Designing a minibinder against an FBD domain-containing protein from Heliantheae

Target sequence: MPHKLPASLVHLKDLFMYVCLMEENEISSALCMMRSSPVLEAIIFQMYDNDKLPIRQTLPNFLDPEGHPDLKLDRLETLVIEMFSNLPVEMDFVKLIMAKSPLLKKVRIELNDNVSVEEELEMLRELVLNPFHRASPSAKLTIVRPYAF

Starting binder sequence: DFDSSASFHNFIDQFLEQVPDDNEVVREAKKQIQEYQKDIKKAEKELEKLKKSGGGDKKEIKDLEDQIREFKSKINDAMLIIAEALSENQ

Predicted structure:
């Protein structure tokens, strides 16, 4: 996947991708689309499981915001993550987007049904205890379980 | 639930409109995306019909959901083909 498309998608306001973030080429595809779409206002990522379980995670710091200086989501207001499994790479990906989105108003994480209440609690504790850079500190972060109607 | 179906189809429509018909590889890949999008819409109609009839057969619902996911994966593959083809012409 190229770093960025040769011509930016200058009118694309909504991005929807179905991604497995355990696959480095799919991370690269998502980054390419975001870099190529400077006027995005809303992003939806639907996560999926790969039956193959990788032995190794992505390299440390691969999704650090400092490593992606040309990722600029200056108009993004809404981020939705569906089927979130709380994999470290999935959380790092959300944190990267939140670090690059100064106008972000809403982040909604919809959990996969394989995330137990205990895992959800630990995820919430980690988010409170390990603060990370948020370009829009007032953005509302909502986490919902799949049966929360 | 957020209306993911409408958002997905709006994204596909906008993507296809904004990506140039730069060469035959790009044009063929865009045609494939349009066909997979039609297949997704067809499966979504059937899925909604089963859900309205009181939940239907759980296996049949899962099979349709798996088909939709597979078609979305094929759309991702076609978008990759487009991205690589556009970059090779530069």
């Amino acid at each position: 996947m190229p770093h960025k498309l040769p011509a930016s998608l200058v009118h694309l306001k909504d991005l929807f991708m179905y991604v497995c973030l355990m696959e480095e080429n799919e991370i690269s595809s998502a980054l390419c689309m975001m870099r190529s779409s400077p006027v995005l206002e809303a992003i939806i990522f639907q996560m999926y499981d790969n039956d193959k379980l990788p032995i190794r995670q992505t390299l440390p710091n691969f999704l650090d915001p400092e490593g992606h200086p040309d990722l600029k989501l200056d108009r993004l207001e809404t981020l939705v993550i569906e089927m979130f499994s709380n994999l470290p790479v999935e959380m790092d990906f959300v944190k990267l987007i939140m670090a690059k989105s100064p106008l972000l108003k809403k982040v909604r994480i919809e959990l996969n049904d394989n995330v137990s209440v205990e895992e959800e609690l630990e995820m919430l504790r980690e988010l409170v205890l390990n603060p990370f850079h948020r370009a829009s500190p007032s953005a509302k972060l909502t986490i919902v379980r799949p049966y929360a109607f | 639930d957020f209306d993911s179906s409408a958002s997905f189809h709006n994204f596909i429509d906008q993507f296809l409109e904004q990506v140039p018909d730069d060469n035959e590889v790009v044009r063929e890949a865009k045609k494939q995306i349009q066909e997979y999008q039609k297949d997704i819409k067809k499966a979504e109609k059937e899925l909604e019909k089963l859900k309205k009839s009181g939940g239907g057969d759980k296996k049949e619902i899962k099979d349709l959901e798996d088909q939709i996911r597979e078609f979305k994966s094929k759309i991702n593959d076609a978008m990759l083909i487009i991205a690589e083809a556009l970059s090779e012409n530069q």

All structures and binding effects described here are model predictions, and none should be taken as an experimental result.

The first mutant, Arg69Ile, is predicted to bind more weakly than the starting design. Arg69, on the binder's third helix, lies against the target's Tyr18, while isoleucine keeps no regular contact with the target. The shorter, branched side chain probably lacks the reach, and the starting design remains the incumbent.

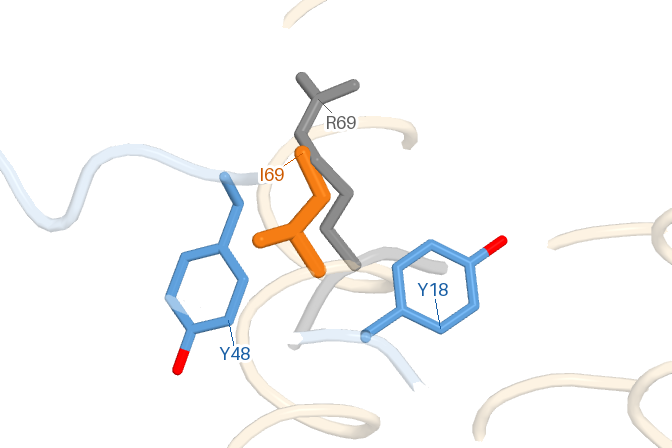
Arg69Ile beside target Tyr18 and Tyr48, with the old side chain in gray, the new one in orange and target residues in blue. Throughout, dashed lines are the polar contacts of just the one model drawn; the text follows the consensus of the predictions, so the two can differ.

With Gln14Phe, computed binding goes down sharply. Gln14, on the binder's first helix, only grazes target Leu12, and with phenylalanine there the complex can no longer be modelled with confidence. A bulky, nonpolar ring may be hard to accommodate at this edge, but so faint an original contact explains little.

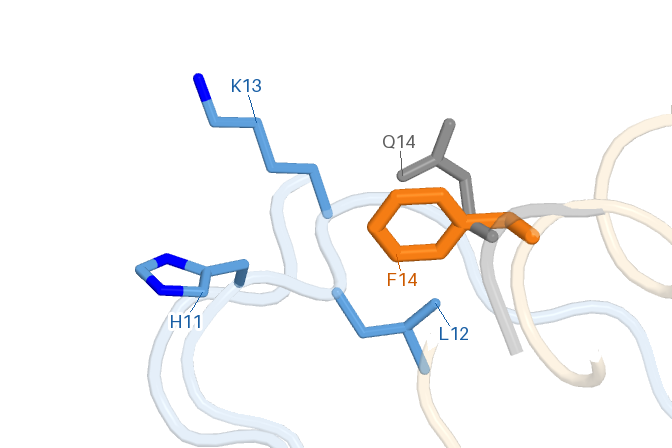
Gln14Phe with target His11, Leu12 and Lys13.

Ser7Arg + Gln18Asn + Lys72Tyr is expected to be a much weaker binder and yields no reliable complex. In the incumbent, Ser7 just brushes target Phe16 and Ile44, Gln18 hydrogen-bonds to the backbone of target His11 and Leu12, and Lys72 rests on target Tyr18 while hydrogen-bonding to target Gln46. Asparagine may be too short to keep those backbone bonds, though any of the substitutions could be responsible.

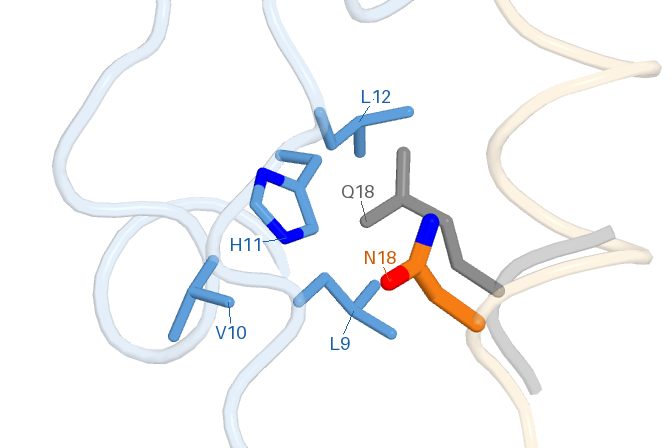
Gln18Asn with target Leu9, Val10, His11 and Leu12.

Ser7Lys is predicted to strengthen binding. Where serine hardly reached the target, lysine lies against target Ile44, and on the third helix the binder's Met79 picks up a contact with target Met33. The hydrocarbon stem of lysine plausibly covers nonpolar surface while leaving its charge in water. This mutant becomes the incumbent.

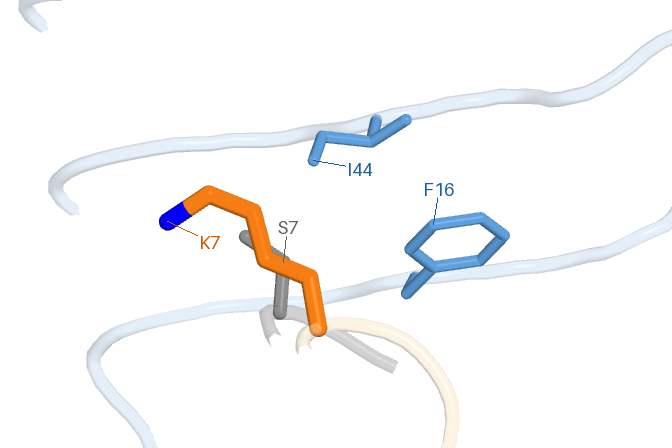
Ser7Lys with target Phe16 and Ile44.

Ser4Thr + Arg69Lys + Lys72Phe is predicted to bind more tightly still, and all three substitutions are carried forward. Binder position 4 trades a hydrogen bond to target Glu82 for contact with the rings of target Phe16 and Tyr18. Lys69 moves off target Tyr18 to lie along target Tyr48 and Asp49, hydrogen-bonding to the latter's backbone. Phe72 gives up the lysine's bond to target Gln46 and meets both tyrosines, a natural setting for an aromatic ring.

The binder also settles a little differently. Its Phe8 reaches target Tyr18, its Phe11 exchanges target Met33 for Asp14, and its Lys62 forms a salt bridge with target Asp51. Meanwhile, binder Lys7 leaves target Ile44 and binder Gln18 loses its bond to target His11. Better coverage of the target's aromatic residues may outweigh these losses, but the credit belongs to the set.

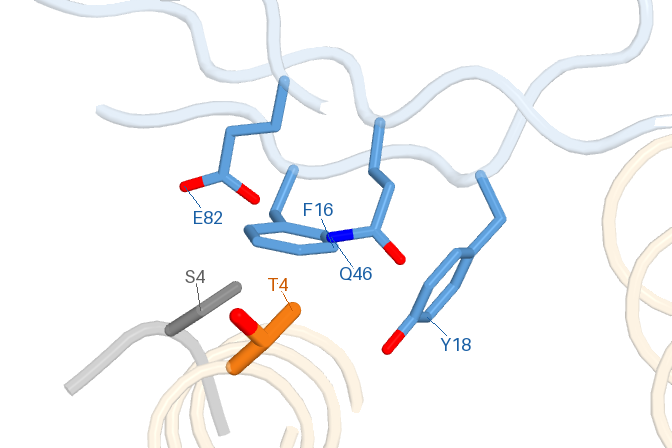
Ser4Thr with target Phe16, Tyr18, Gln46 and Glu82.

Computed binding goes down with Thr4Asp + Val19Leu + Lys69Met. Asp4 keeps target Phe16 but loses Tyr18, and it brings a negative charge close to target Glu82. Met69 touches target Tyr18 and Tyr48 but cannot make the lysine's hydrogen bond to the Asp49 backbone. In the loop after the binder's first helix, Leu19 loses valine's faint contact with target Leu9. The binder shifts, and its Lys62 salt bridge breaks. Charge repulsion and lost polar bonds are both plausible causes, and the incumbent stays.

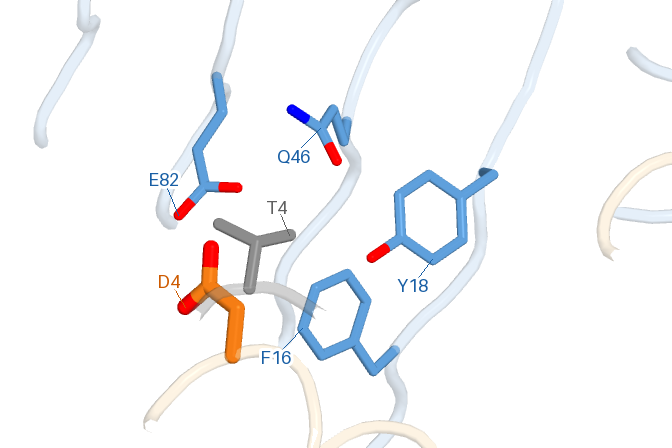
Thr4Asp with target Phe16, Tyr18, Gln46 and Glu82.

Phe8Trp is predicted to weaken binding severely, leaving no trustworthy model of the complex. Phe8, on the binder's first helix, sits against target Phe16 and Tyr18. Tryptophan is also aromatic, but its fused rings are wider and may not fit a space that suits a single ring.

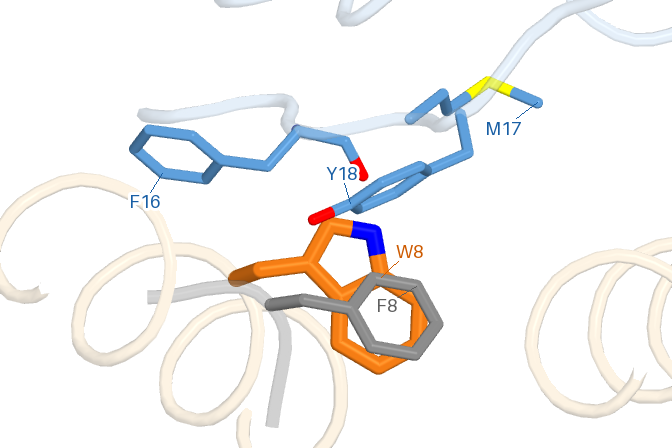
Phe8Trp with target Phe16, Met17 and Tyr18.

Lys7Ile + Phe11Arg + Leu86Val is far inferior by the score. Lys7, which in the incumbent rests on target Phe16, gives way to an isoleucine with no lasting contact. Phe11 covers the target's strand at Asp14, Leu15 and Phe16, whereas arginine reaches toward target Phe16 and Ile44 and forms a salt bridge with Glu82. Binder position 86 only skims target Leu9 either way. The binder moves, and its Thr4, Phe8 and Phe15 each lose a partner. A new salt bridge apparently cannot make up for the disturbed packing along the first helix.

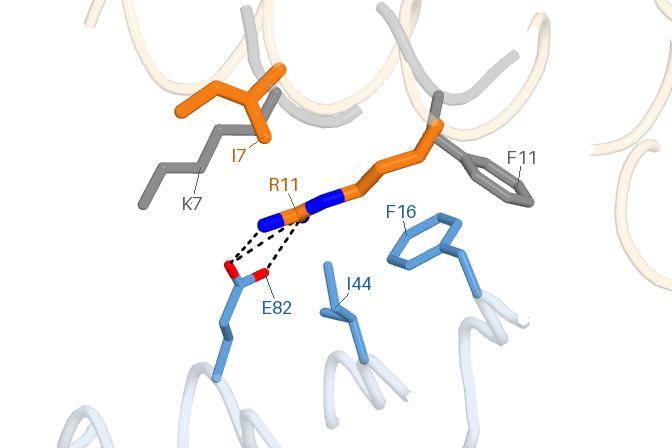
Phe11Arg and Lys7Ile with target Phe16, Ile44 and Glu82, the old binder overlaid on the new pose.

Phe8Tyr is expected to be a stronger binder and takes over as the incumbent. Tyrosine touches target Phe16 and Tyr18 just as phenylalanine did, so the contacts do not account for the gain. Set beside the tryptophan result, it suggests that the site has room for a hydroxyl at the tip of the ring but not for a broader ring system.

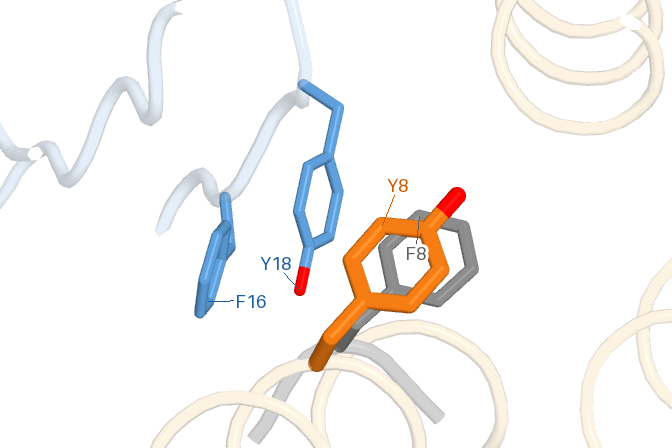
Phe8Tyr with target Phe16 and Tyr18.

With Phe72Leu, computed binding falls steeply, and the binder's placement becomes uncertain. Phe72 spans target Tyr18 and Tyr48. Leucine is also nonpolar, but it is smaller and has no flat face to offer the tyrosines. Because this substitution is made alone, it is good evidence that hydrophobicity is not enough here.

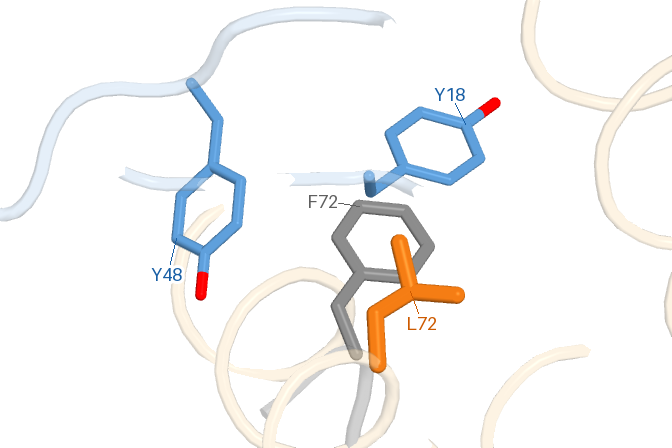
Phe72Leu with target Tyr18 and Tyr48, the mutant overlaid on the incumbent's pose.

Ser5Asp + Gln14Lys + Ile40Leu + Ser87Ala is superior by the score and becomes the incumbent. Binder position 5 only brushes target Tyr18 before and after, and positions 14 and 40 make no consistent contact in either form. Near the end of the third helix, Ala87 keeps serine's contact with target Pro6 and adds Leu5. Along the same helix, binder Met79 gains target Met17, Leu80 gains target Ser29, and Ala83 gains target Leu9. Alanine favors helices and suits nonpolar neighbors, so it may help seat this end, although its effect is not isolated.

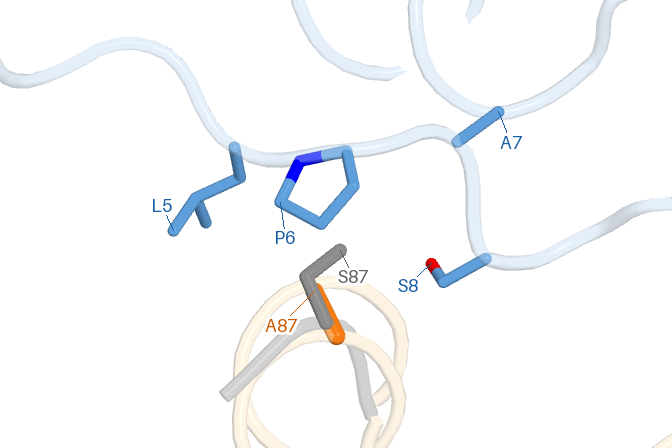
Ser87Ala with target Leu5, Pro6, Ala7 and Ser8.

Phe11Tyr + Leu80Asp + Leu86Gly + Gln90Leu is predicted to bind much more weakly. Tyr11 keeps target Leu15 and Phe16 but exchanges Asp14 for Leu12 and Met33. Leu80 lies on a target helix at Ser29, Cys32 and Met33, while aspartate hydrogen-bonds to Ser29, touches target Met1 and abandons the other two. Gly86 makes only glancing contact, as leucine did, and Leu90 loses the glutamine's hydrogen bond to the backbone of target Ala7. As the binder shifts, its Met79 and Ala83 lose contacts too. A charge on a greasy patch and a helix-loosening glycine could both contribute.

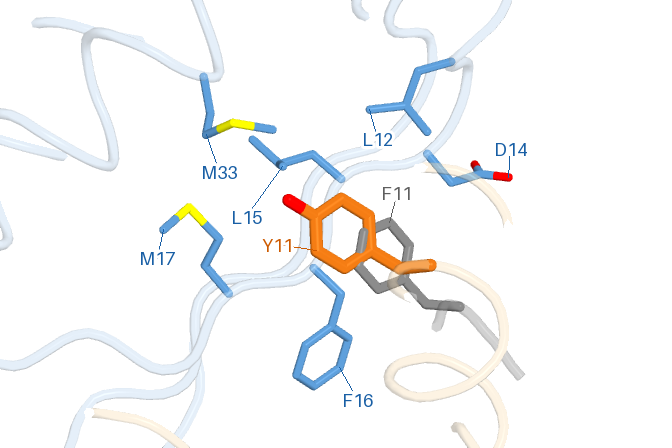
Phe11Tyr with target Leu12, Asp14, Leu15, Phe16, Met17 and Met33.

Tyr8Leu + Val19Trp + Gln90Ser is also expected to be a far weaker binder, with no dependable bound arrangement. It removes the ring that meets target Phe16 and Tyr18, puts a large side chain where valine just reached target Leu9, and shortens the residue that bonds to target Ala7. Losing the ring is a reasonable suspect, given how sensitive binder position 8 is, but the three effects cannot be separated.

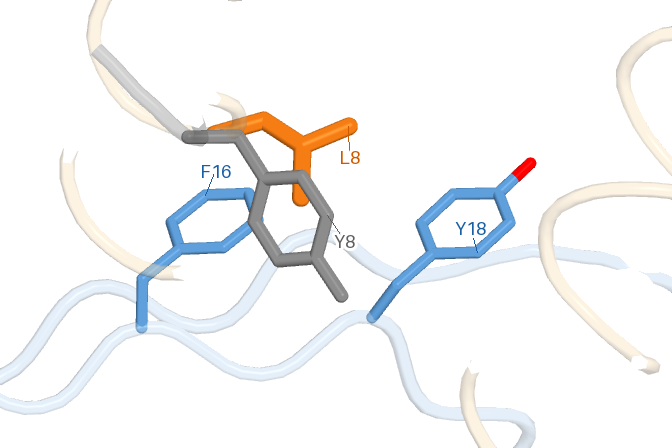
Tyr8Leu with target Phe16 and Tyr18.

Asn76Met is predicted to weaken binding greatly. Asn76, on the binder's third helix, touches target Met17 and hydrogen-bonds to the backbone of target Tyr18. The mutant is modelled in a different position altogether, with Met76 against target Val117, Glu120, Leu121, Leu124 and Arg145. Methionine cannot replace the amide's hydrogen bond, which probably helps hold the helix in register on the target's strand. The new contacts are better read as a sign that the original fit is lost than as a useful second site.

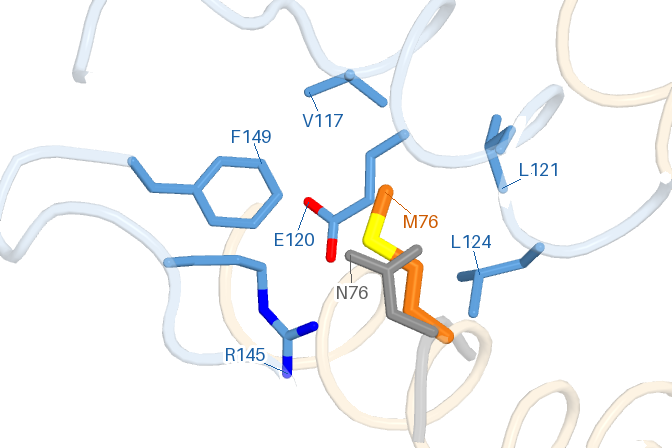
Asn76Met with target Val117, Glu120, Leu121, Leu124, Arg145 and Phe149, the old binder overlaid on the new pose.

Ile12Leu leaves computed binding essentially unchanged. Neither residue at this first-helix position makes sustained contact with the target, and the two are alike in size and character. The incumbent keeps its isoleucine.

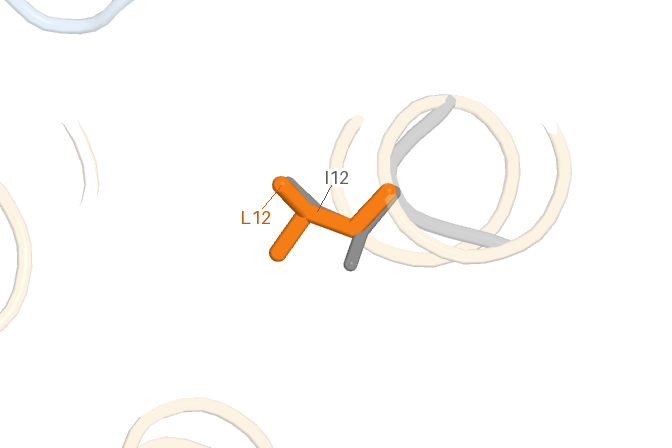
Ile12Leu, with no target residue near enough to be drawn.

With Tyr8Trp, computed binding goes down sharply. The incumbent's tyrosine lies against target Phe16 and Tyr18, while the tryptophan mutant cannot be placed reliably. This repeats the earlier tryptophan result in a different background and supports the inference that the site has a size limit.

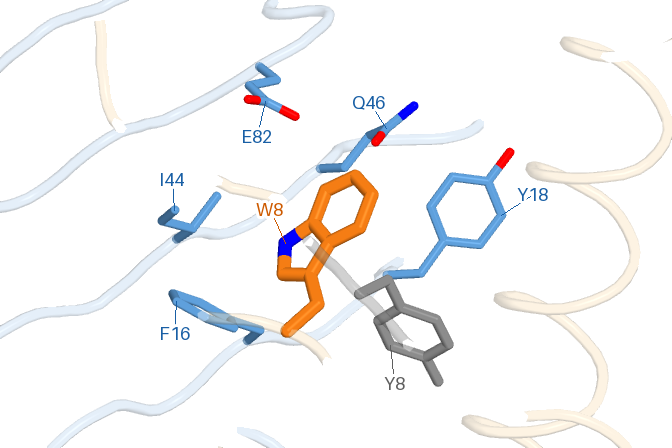
Tyr8Trp with target Phe16, Tyr18, Ile44, Gln46 and Glu82.

Thr4Tyr + Leu80Gln + Ala87Met is predicted to bind far more weakly. Where Thr4 touches target Phe16, tyrosine also spreads across target Ile44, Val80, Glu82 and Glu110, hydrogen-bonding to the last. Gln80, however, leaves target Ser29, Cys32 and Met33 for Met1, and Met87 exchanges target Leu5 for Pro2 while keeping Pro6. The binder shifts, breaking its Lys62 salt bridge and pulling its Lys69 off target Tyr48. Extra contact at one position seems a poor trade for these losses along the third helix.

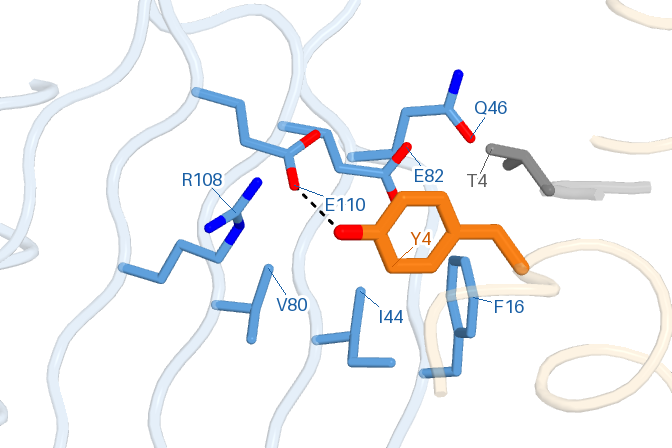
Thr4Tyr with target Phe16, Ile44, Gln46, Val80, Glu82, Arg108 and Glu110.

The best design overall is the incumbent, which carries Ser4Thr + Ser5Asp + Ser7Lys + Phe8Tyr + Gln14Lys + Ile40Leu + Arg69Lys + Lys72Phe + Ser87Ala. It is predicted to bind far more tightly than the starting design, and its interface is modelled with confidence.

Final binder sequence: DFDTDAKYHNFIDKFLEQVPDDNEVVREAKKQIQEYQKDLKKAEKELEKLKKSGGGDKKEIKDLEDQIKEFFSKINDAMLIIAEALAENQ

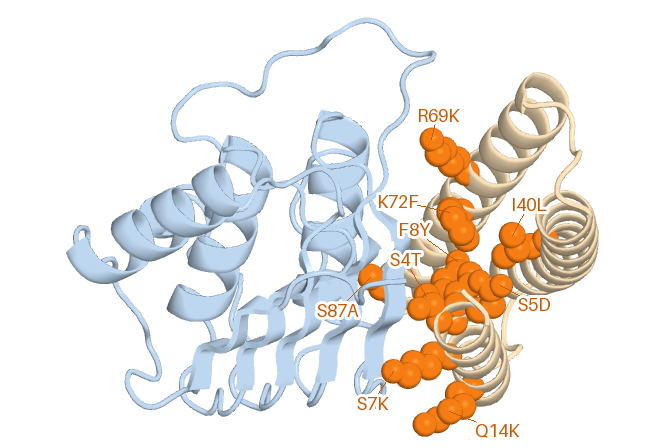
The final complex, with the target in pale blue, the binder in pale orange and side chains that differ from the start as orange spheres.

Against this target, the predictions favor single aromatic rings around target Phe16, Tyr18 and Tyr48. The clearest preferences are tyrosine at binder position 8, phenylalanine rather than leucine at 72, and asparagine at 76 to bond with the backbone of target Tyr18. Lysine is preferred to serine at 7, and the binder's Phe11 and Phe15 cover the target's Asp14 to Phe16 strand and its Leu9 and Leu12, respectively.

With less direct evidence, the predictions also favor a small, neutral residue at binder position 4 and lysines at 62 and 69, facing the target's acidic loop at Asp49 and Asp51. Farther along the third helix, they favor nonpolar Met79 and Leu80 near target Met33, and alanines at 83 and 87 against the target's N-terminal loop.

The substitutions to avoid, by these predictions, are tryptophan at binder position 8, phenylalanine at 14, isoleucine at 69, leucine at 72 and methionine at 76. Polar residues at 80, arginine at 11 and an acid near target Glu82 are also suspect, though each appears only alongside other changes. A new contact is unlikely to help if the binder has to shift away from the ones that already hold it in place.